# A nanobody against a rhodanese-like protein

Our starting design was a 118-residue nanobody that sat with all three CDR loops against a rhodanese-like domain-containing protein from Erysipelothrix. Every structure and effect described here was computed, with none measured by experiment.

The target sequence: MLFNKVPTVTWSDIDKNAKIIDVRETHEYKQGHAKGTKNIPLSKIEDFQTIDRVYVVCASGARSKRAAKYLRRKGIDAVNIKGGMMTYGK

The starting nanobody: QWQLVESGGGLVQAGGSLRLSCTASGFTLRTRIVGWYRQTAGNEREWVAFIDVFSDITYADSVKGRFTISRDNAKNTVYLQMNSLKPEDTAVYYCATLKDRRTNEWSWGQGTPVTVSS

Predicted structure:
């Protein structure tokens, strides 16, 4: 439904100063991640609060879409990155 | 219980410096935006500075170049370094963190008074 749809963009839609959280587990993040991202695993997502728009990434986009939906219900302007880390650098 | 405690206020001569601290208990500041505000008698609280989860910082125009906000996640503490203080900086200084973006609910400390004498 349009009013329940999570806003989604690609990596190319994001400017270089965008604020990005990576919701993968810490071990996945340490094995490799996009530059300038902050690791907030799903287990810690309830504690996350911010004012500005944040982009959300995971490996393929599934976890990040769920995380973004949760954050939007909390009033945070969260936007999913389509394809997650699998599309990073393309 | 969520608690924010400010410290480091006091009396200082114009041109002097103070460092305020804001320590959290019952929650962690690492994942939260934290702000400093100040209030003079009879006025609304005035925003001074924010630091977000990414350590991106914004300042009110009146304090740019003189005040520096920082965070020490290991100590669960946010600081406000106030340099080149002016009598106009005299206020009660509060730290605050956003509890709920949807309702715009903030958690506030008790405040620490700062007096700048000429």
């Amino acid at each position: 439904m349009l009013f329940n749809k999570v806003p989604t963009v690609t990596w190319s839609d994001i400017d270089k100063n965008a604020k990005i959280i990576d919701v993968r587990e810490t071990h996945e993040y340490k094995q490799g991640h996009a530059k300038g991202t902050k690791n907030i695993p799903l287990s810690k997502i309830e504690d996350f609060q911010t004012i500005d728009r944040v982009y959300v990434v995971c490996a393929s986009g599934a976890r990040s879409k769920r995380a973004a939906k949760y954050l939007r219900r909390k009033g945070i302007d969260a936007v999913n990155i389509k394809g997650g880390m699998m599309t990073y650098g393309k | 219980q969520w608690q924010l405690v400010e410290s480091g206020g006091g009396l200082v001569q114009a041109g002097g410096s103070l460092r305020l601290s804001c320590t959290a208990s019952g929650f962690t500041l690492r994942t939260r935006i934290v702000g400093w505000y100040r209030q003079t008698a009879g006025n609304e609280r005035e925003w001074v500075a924010f630091i977000d989860v990414f350590s991106d910082i914004t300042y009110a125009d009146s304090v740019k170049g003189r005040f520096t906000i920082s965070r020490d996640n290991a100590k669960n503490t946010v600081y406000l370094q106030m340099n080149s203080l002016k009598p106009e900086d005299t206020a009660v200084y509060y730290c605050a963190t956003l509890k709920d973006r949807r309702t715009n609910e903030w958690s506030w400390g008790q405040g620490t008074p700062v007096t700048v004498s000429s």

We number sequentially along each chain, without an antibody scheme. CDR1 lay along target D47 and Q49, pairing backbone to backbone with the latter. In CDR2, F54 rested on the target's strands around I21 and K38, while D52 and D56 formed salt bridges with target K19. CDR3 reached across target I51 to R73 and K74. Each variant was built on, and compared with, the best design so far, the current lead.

## K99->R, R102->Y and T103->V

Incorporating these CDR3 substitutions was predicted to reduce affinity. R102 had hydrogen-bonded to the backbone of target R73, and tyrosine may have been a poor replacement. Without a reliable pose, though, we could not assign blame.

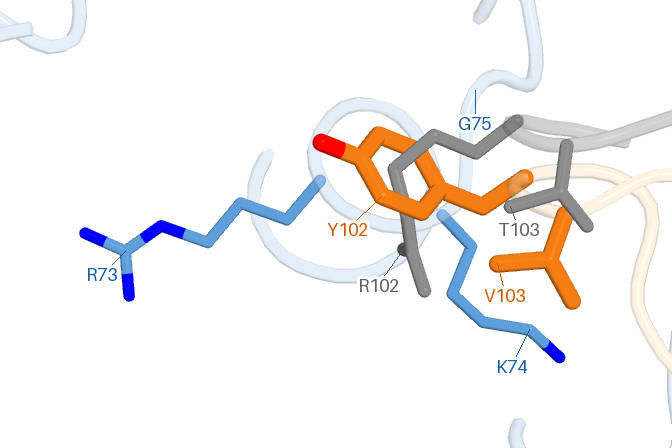
R102->Y and T103->V near target R73, K74 and G75, with old side chains gray, new ones orange and target residues blue. Only one of the repeated predictions is pictured each time, with dashes for its possible hydrogen bonds; only those that persist from model to model count as bonds in the text.

## K99->R

K99->R alone was worth a look, because it left predicted binding about the same. Arginine kept the positive charge and the backbone hydrogen bond to target Q49. The starting design remained the current lead.

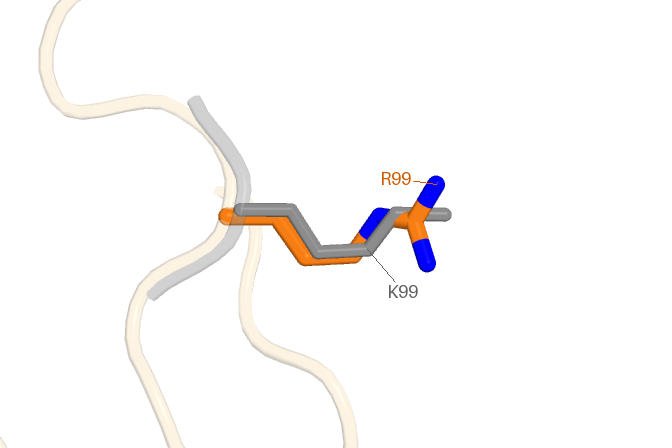
K99->R, with no target residue close enough to draw.

## L29->F, T31->V and V53->F

Binding was modelled for L29->F, T31->V and V53->F, which together helped and gave us a new lead. V31 gave up threonine's hydrogen bond to target D47 but added contact with target I40 and F48. The larger F53 reached target I21 and I40, and T28 gained a hydrogen bond to target D47. F29 made no steady contact. Better coverage of a hydrophobic patch was a plausible reason, although no substitution was isolated.

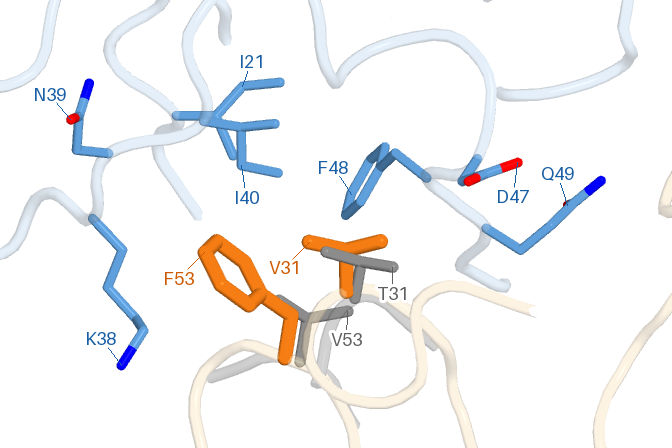
T31->V and V53->F among target I21, K38, I40, D47 and F48.

## I33->T

Incorporating I33->T in CDR1 boosted predicted affinity, and we carried it forward. Like isoleucine, threonine branches at its first side-chain carbon, and it still touched target I51. F50 now met that residue too, and L98 met target Q49, so perhaps the smaller side chain let its neighbours settle closer.

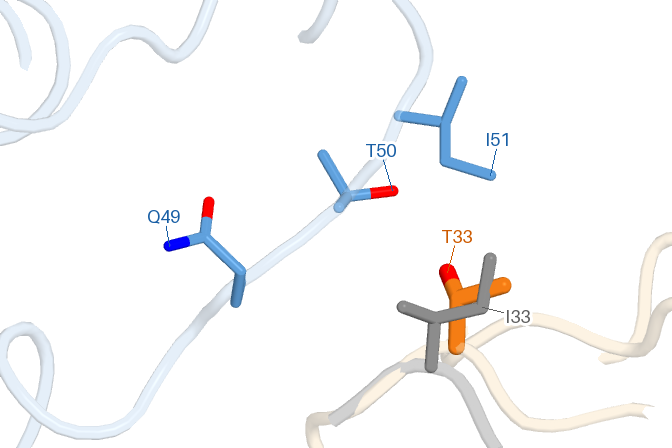
I33->T beside target Q49, T50 and I51.

## R32->H, F54->S and R102->Q

This trio, one in each CDR, deserved a look because it severely impaired predicted binding. No dependable pose emerged. F54 had covered target K19, I20, K38 and V54, a surface that small, polar serine could hardly fill, but the two lost arginines may also have mattered.

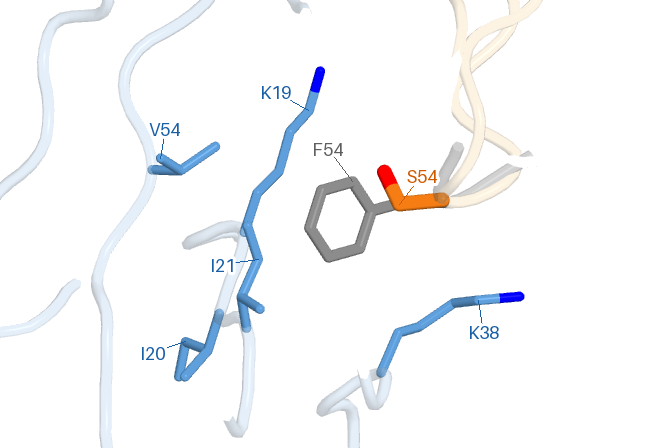
F54->S laid onto the earlier design's pose, near target K19, I20, I21, K38 and V54.

## K99->R alongside T33

Binding was computed again for K99->R, which hurt in this background. Lysine had only grazed target Q49, whereas R99 hydrogen-bonded to it through its backbone. The contacts did not explain the decline.

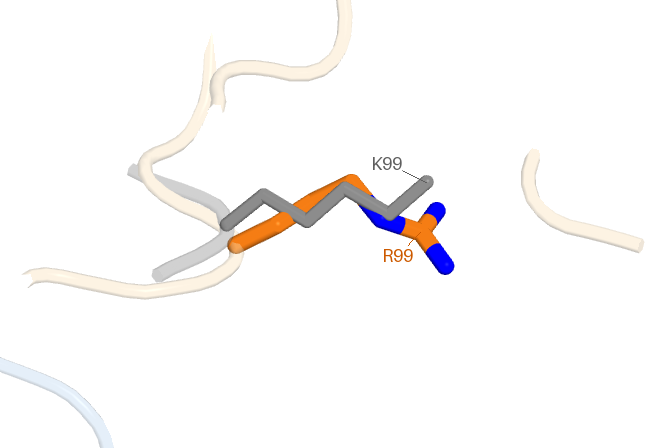
K99->R, with no target residue within drawing distance.

## R32->Y, D100->Q and R101->I

Incorporating these three was expected to reduce affinity sharply, and the nanobody could not be placed with confidence. R32 and R101 had hydrogen-bonded to the target backbone at D47 and I51, respectively, while D100 was marginal. Losing the arginines' long reach was one possible cause.

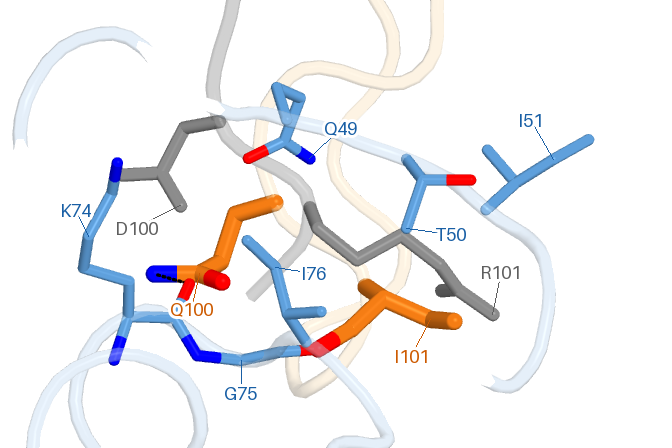
R101->I and D100->Q near target Q49, I51, K74 and G75.

## R101->N

R101->N merited attention because it impaired predicted binding. Asparagine found hydrogen bonds to target Q49 and T50, but let go of target I51, as did binder F50. The new polar contacts apparently could not replace what arginine's long side chain had covered.

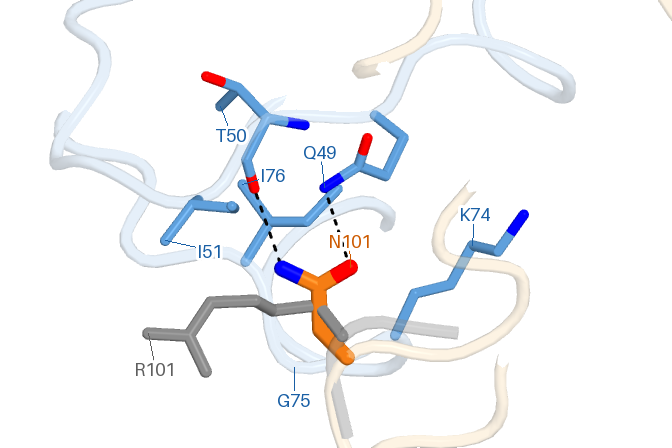
R101->N near target Q49, T50, I51 and G75.

## T33->S

We evaluated T33->S, which hurt computed binding. Serine lacks threonine's methyl group, and the contact with target I51 disappeared. That suggested position 33 needed some nonpolar bulk.

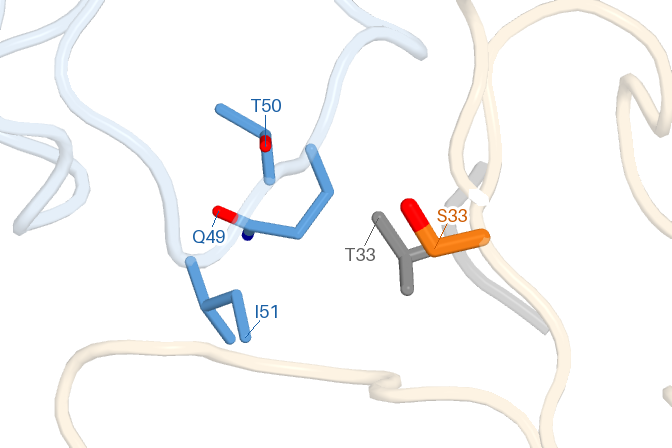
T33->S beside target Q49, T50 and I51.

## F53->L, R102->Y and T103->V

Incorporating this set greatly reduced predicted affinity and left no trustworthy pose. F53 had lain against target K38, I40 and F48, where leucine might fit less well than a flat ring. The other two substitutions had already appeared in a losing variant, however, so the cause stayed open.

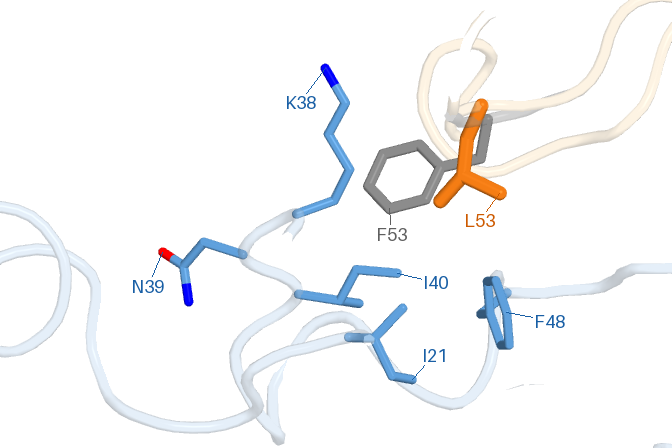
F53->L among target I21, K38, I40 and F48.

## L98->S

L98->S in CDR3 was worth examining, because it weakened modelled binding. Serine still touched target Q49, and CDR1 even gained hydrogen bonds. The loss of leucine's hydrophobic bulk may have mattered, but the contacts offered no clear explanation.

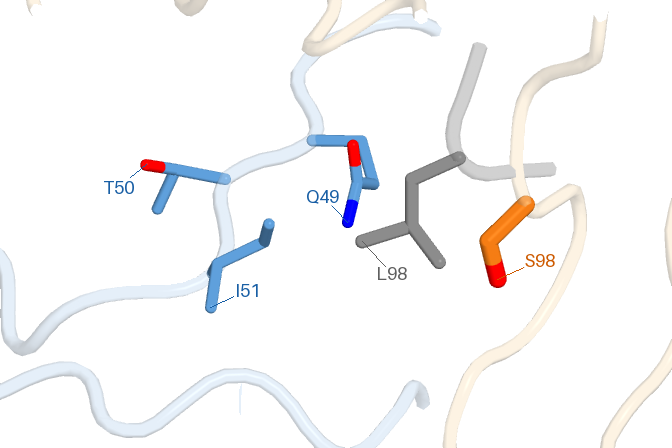
L98->S near target Q49, T50 and I51.

## R102->P

Binding was modelled for R102->P, which hurt badly. In the current lead, arginine leaned against target K74; with proline, no reliable pose was found. Proline restricts the backbone and removes its amide hydrogen, so it may have distorted CDR3.

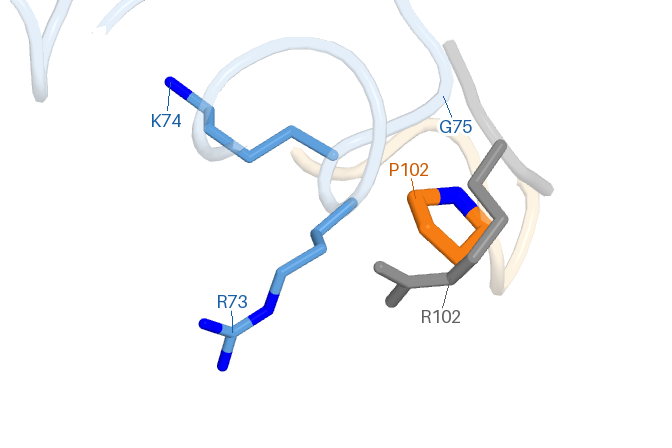
R102->P beside target R73, K74 and G75.

## R32->T, D56->S and L98->W

Incorporating these substitutions left predicted affinity essentially unaltered, so the current lead stayed. T32 touched target D47 without arginine's hydrogen bond, and S56 traded the salt bridge with target K19 for a hydrogen bond. Meanwhile, W98 spanned target Q49 and I51. Gains and losses may have cancelled.

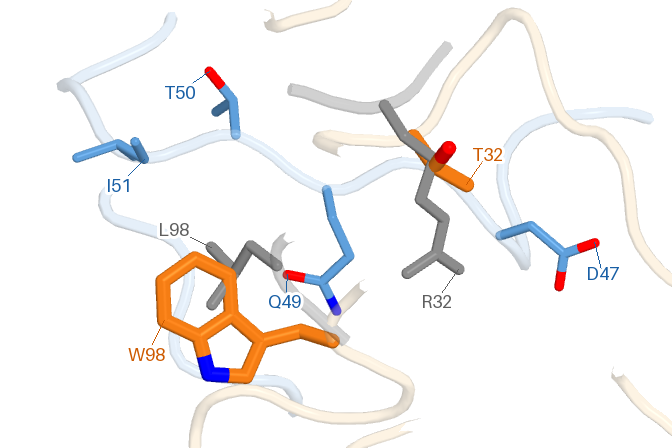
L98->W and R32->T near target D47, Q49, T50 and I51.

## R32->N

R32->N deserved a look, because it strongly impaired predicted binding. Arginine had bonded to the backbone of target D47 and lain against target Q49, and the variant had no convincing pose. Since threonine had been tolerated in combination, lost charge or length might not have been the whole story.

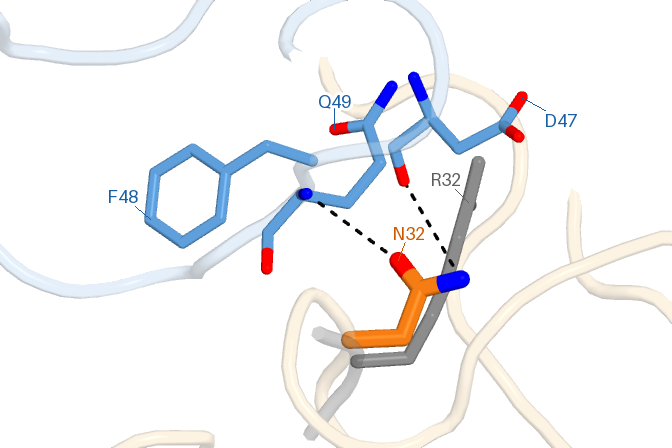
R32->N beside target D47, F48 and Q49.

## T33->I, I57->A and K99->R

Binding was computed for T33->I, I57->A and K99->R, which helped greatly and gave us a new lead. The restored I33 paired with the backbone of target Q49 and touched target T50 as well as I51. R99 bonded through its backbone to target Q49, and R102 regained its backbone pairing with target K74. Position 57 in CDR2 made no steady contact before or after.

Notice that isoleucine had earlier lost to threonine, and K99->R alone had never helped. Either I57->A acted indirectly or the substitutions depended on one another; we could not tell which.

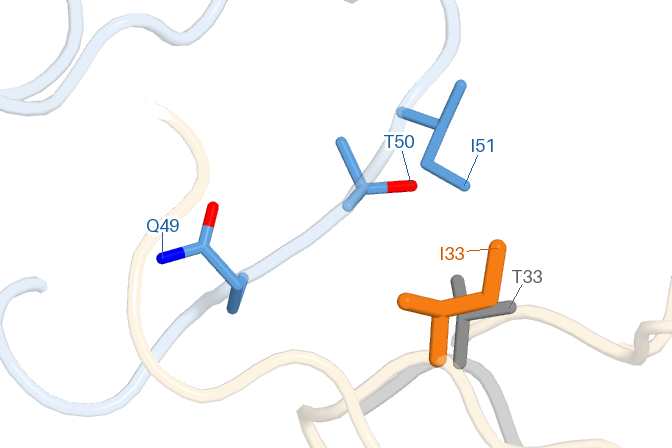
T33->I beside target Q49, T50 and I51.

## F53->P, D100->K and R101->I

Incorporating these changes was predicted to cut affinity steeply. P53 still touched target F48 but lost target K38 and I40, including the backbone hydrogen bond to K38. I101 left target I51 and merely brushed target K74, while K100 found no steady partner. Weakening CDR2 and CDR3 together probably accounted for the fall.

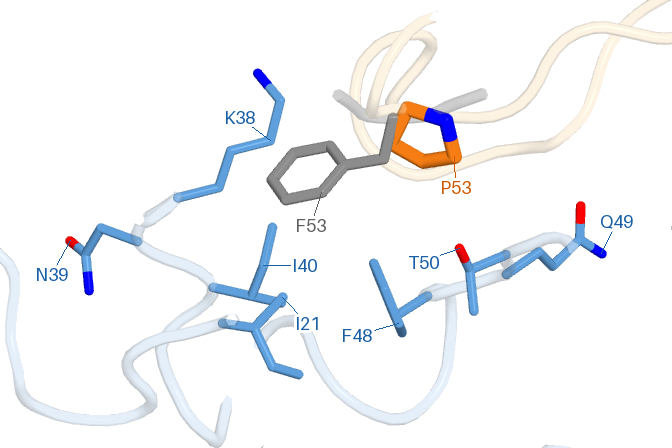
F53->P near target K38, I40, F48 and Q49.

## R30->N

R30->N in CDR1 was worth a pause, because it severely impaired modelled binding. Arginine had only skimmed target N39, and asparagine made no lasting contact. F53 lost its backbone hydrogen bond to target K38, but other contacts were gained, leaving the size of the drop unexplained.

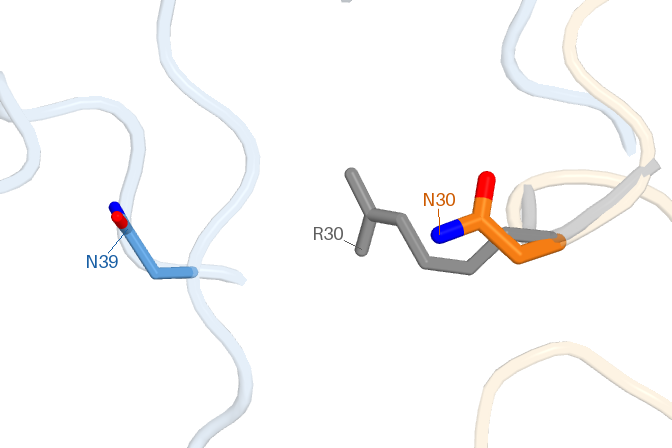
R30->N near target N39.

## I33->L, F50->N and L98->D

We evaluated I33->L, F50->N and L98->D, which hurt predicted binding badly and gave no credible pose. The original side chains had formed a nonpolar cover over target Q49, T50 and I51. Introducing an amide and a charge there, while changing the branching at position 33, plausibly disrupted it.

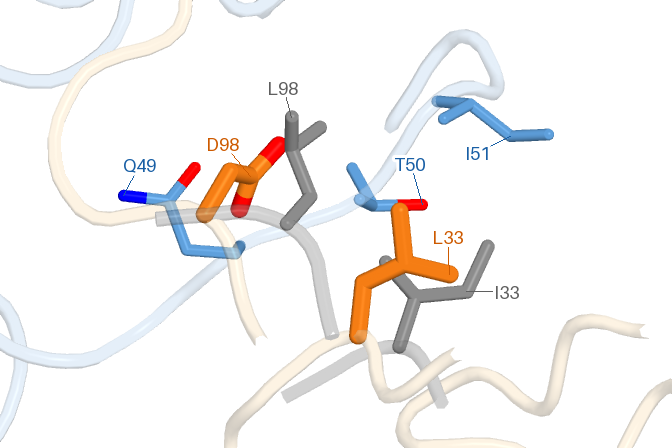
I33->L and L98->D near target Q49, T50 and I51.

## L29->F, T31->V, V53->F, I57->A and K99->R together

The best design carried these five substitutions, with position 33 back at isoleucine. It was predicted to bind far better than the start, with a confidently modelled interface.

Its sequence: QWQLVESGGGLVQAGGSLRLSCTASGFTFRVRIVGWYRQTAGNEREWVAFIDFFSDATYADSVKGRFTISRDNAKNTVYLQMNSLKPEDTAVYYCATLRDRRTNEWSWGQGTPVTVSS

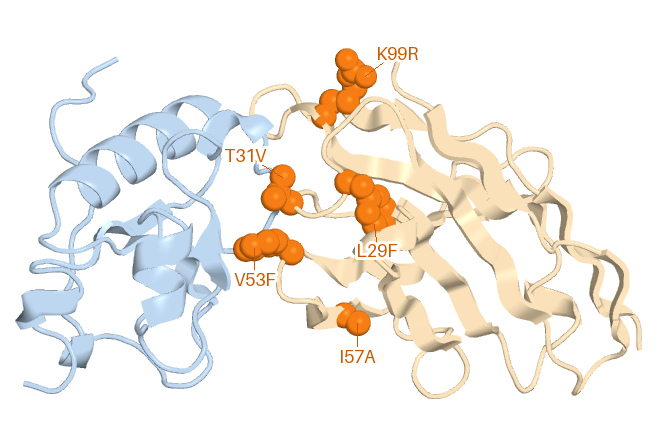
The final complex, with the target pale blue, the binder pale orange and side chains differing from the start as orange spheres.

So what did this target want? The predictions favored hydrophobic cover over target I21, I40 and F48, supplied by valine at binder position 31 and aromatic rings at 53 and 54. Acidic residues at 52 and 56 met target K19, though serine at 56 was tolerated in combination. Along the target's Q49 to I51 loop, they favored backbone pairing from CDR1, isoleucine or threonine at 33 depending on context, and bulky nonpolar residues at 50 and 98.

They also favored keeping arginine at binder positions 32, 101 and 102, where it reached the target's backbone, and at 30, despite its faint contact. The changes to avoid were serine at 33 or 98, asparagine at 30, 32 or 101, proline at 102, and combinations that stripped the aromatic rings from CDR2.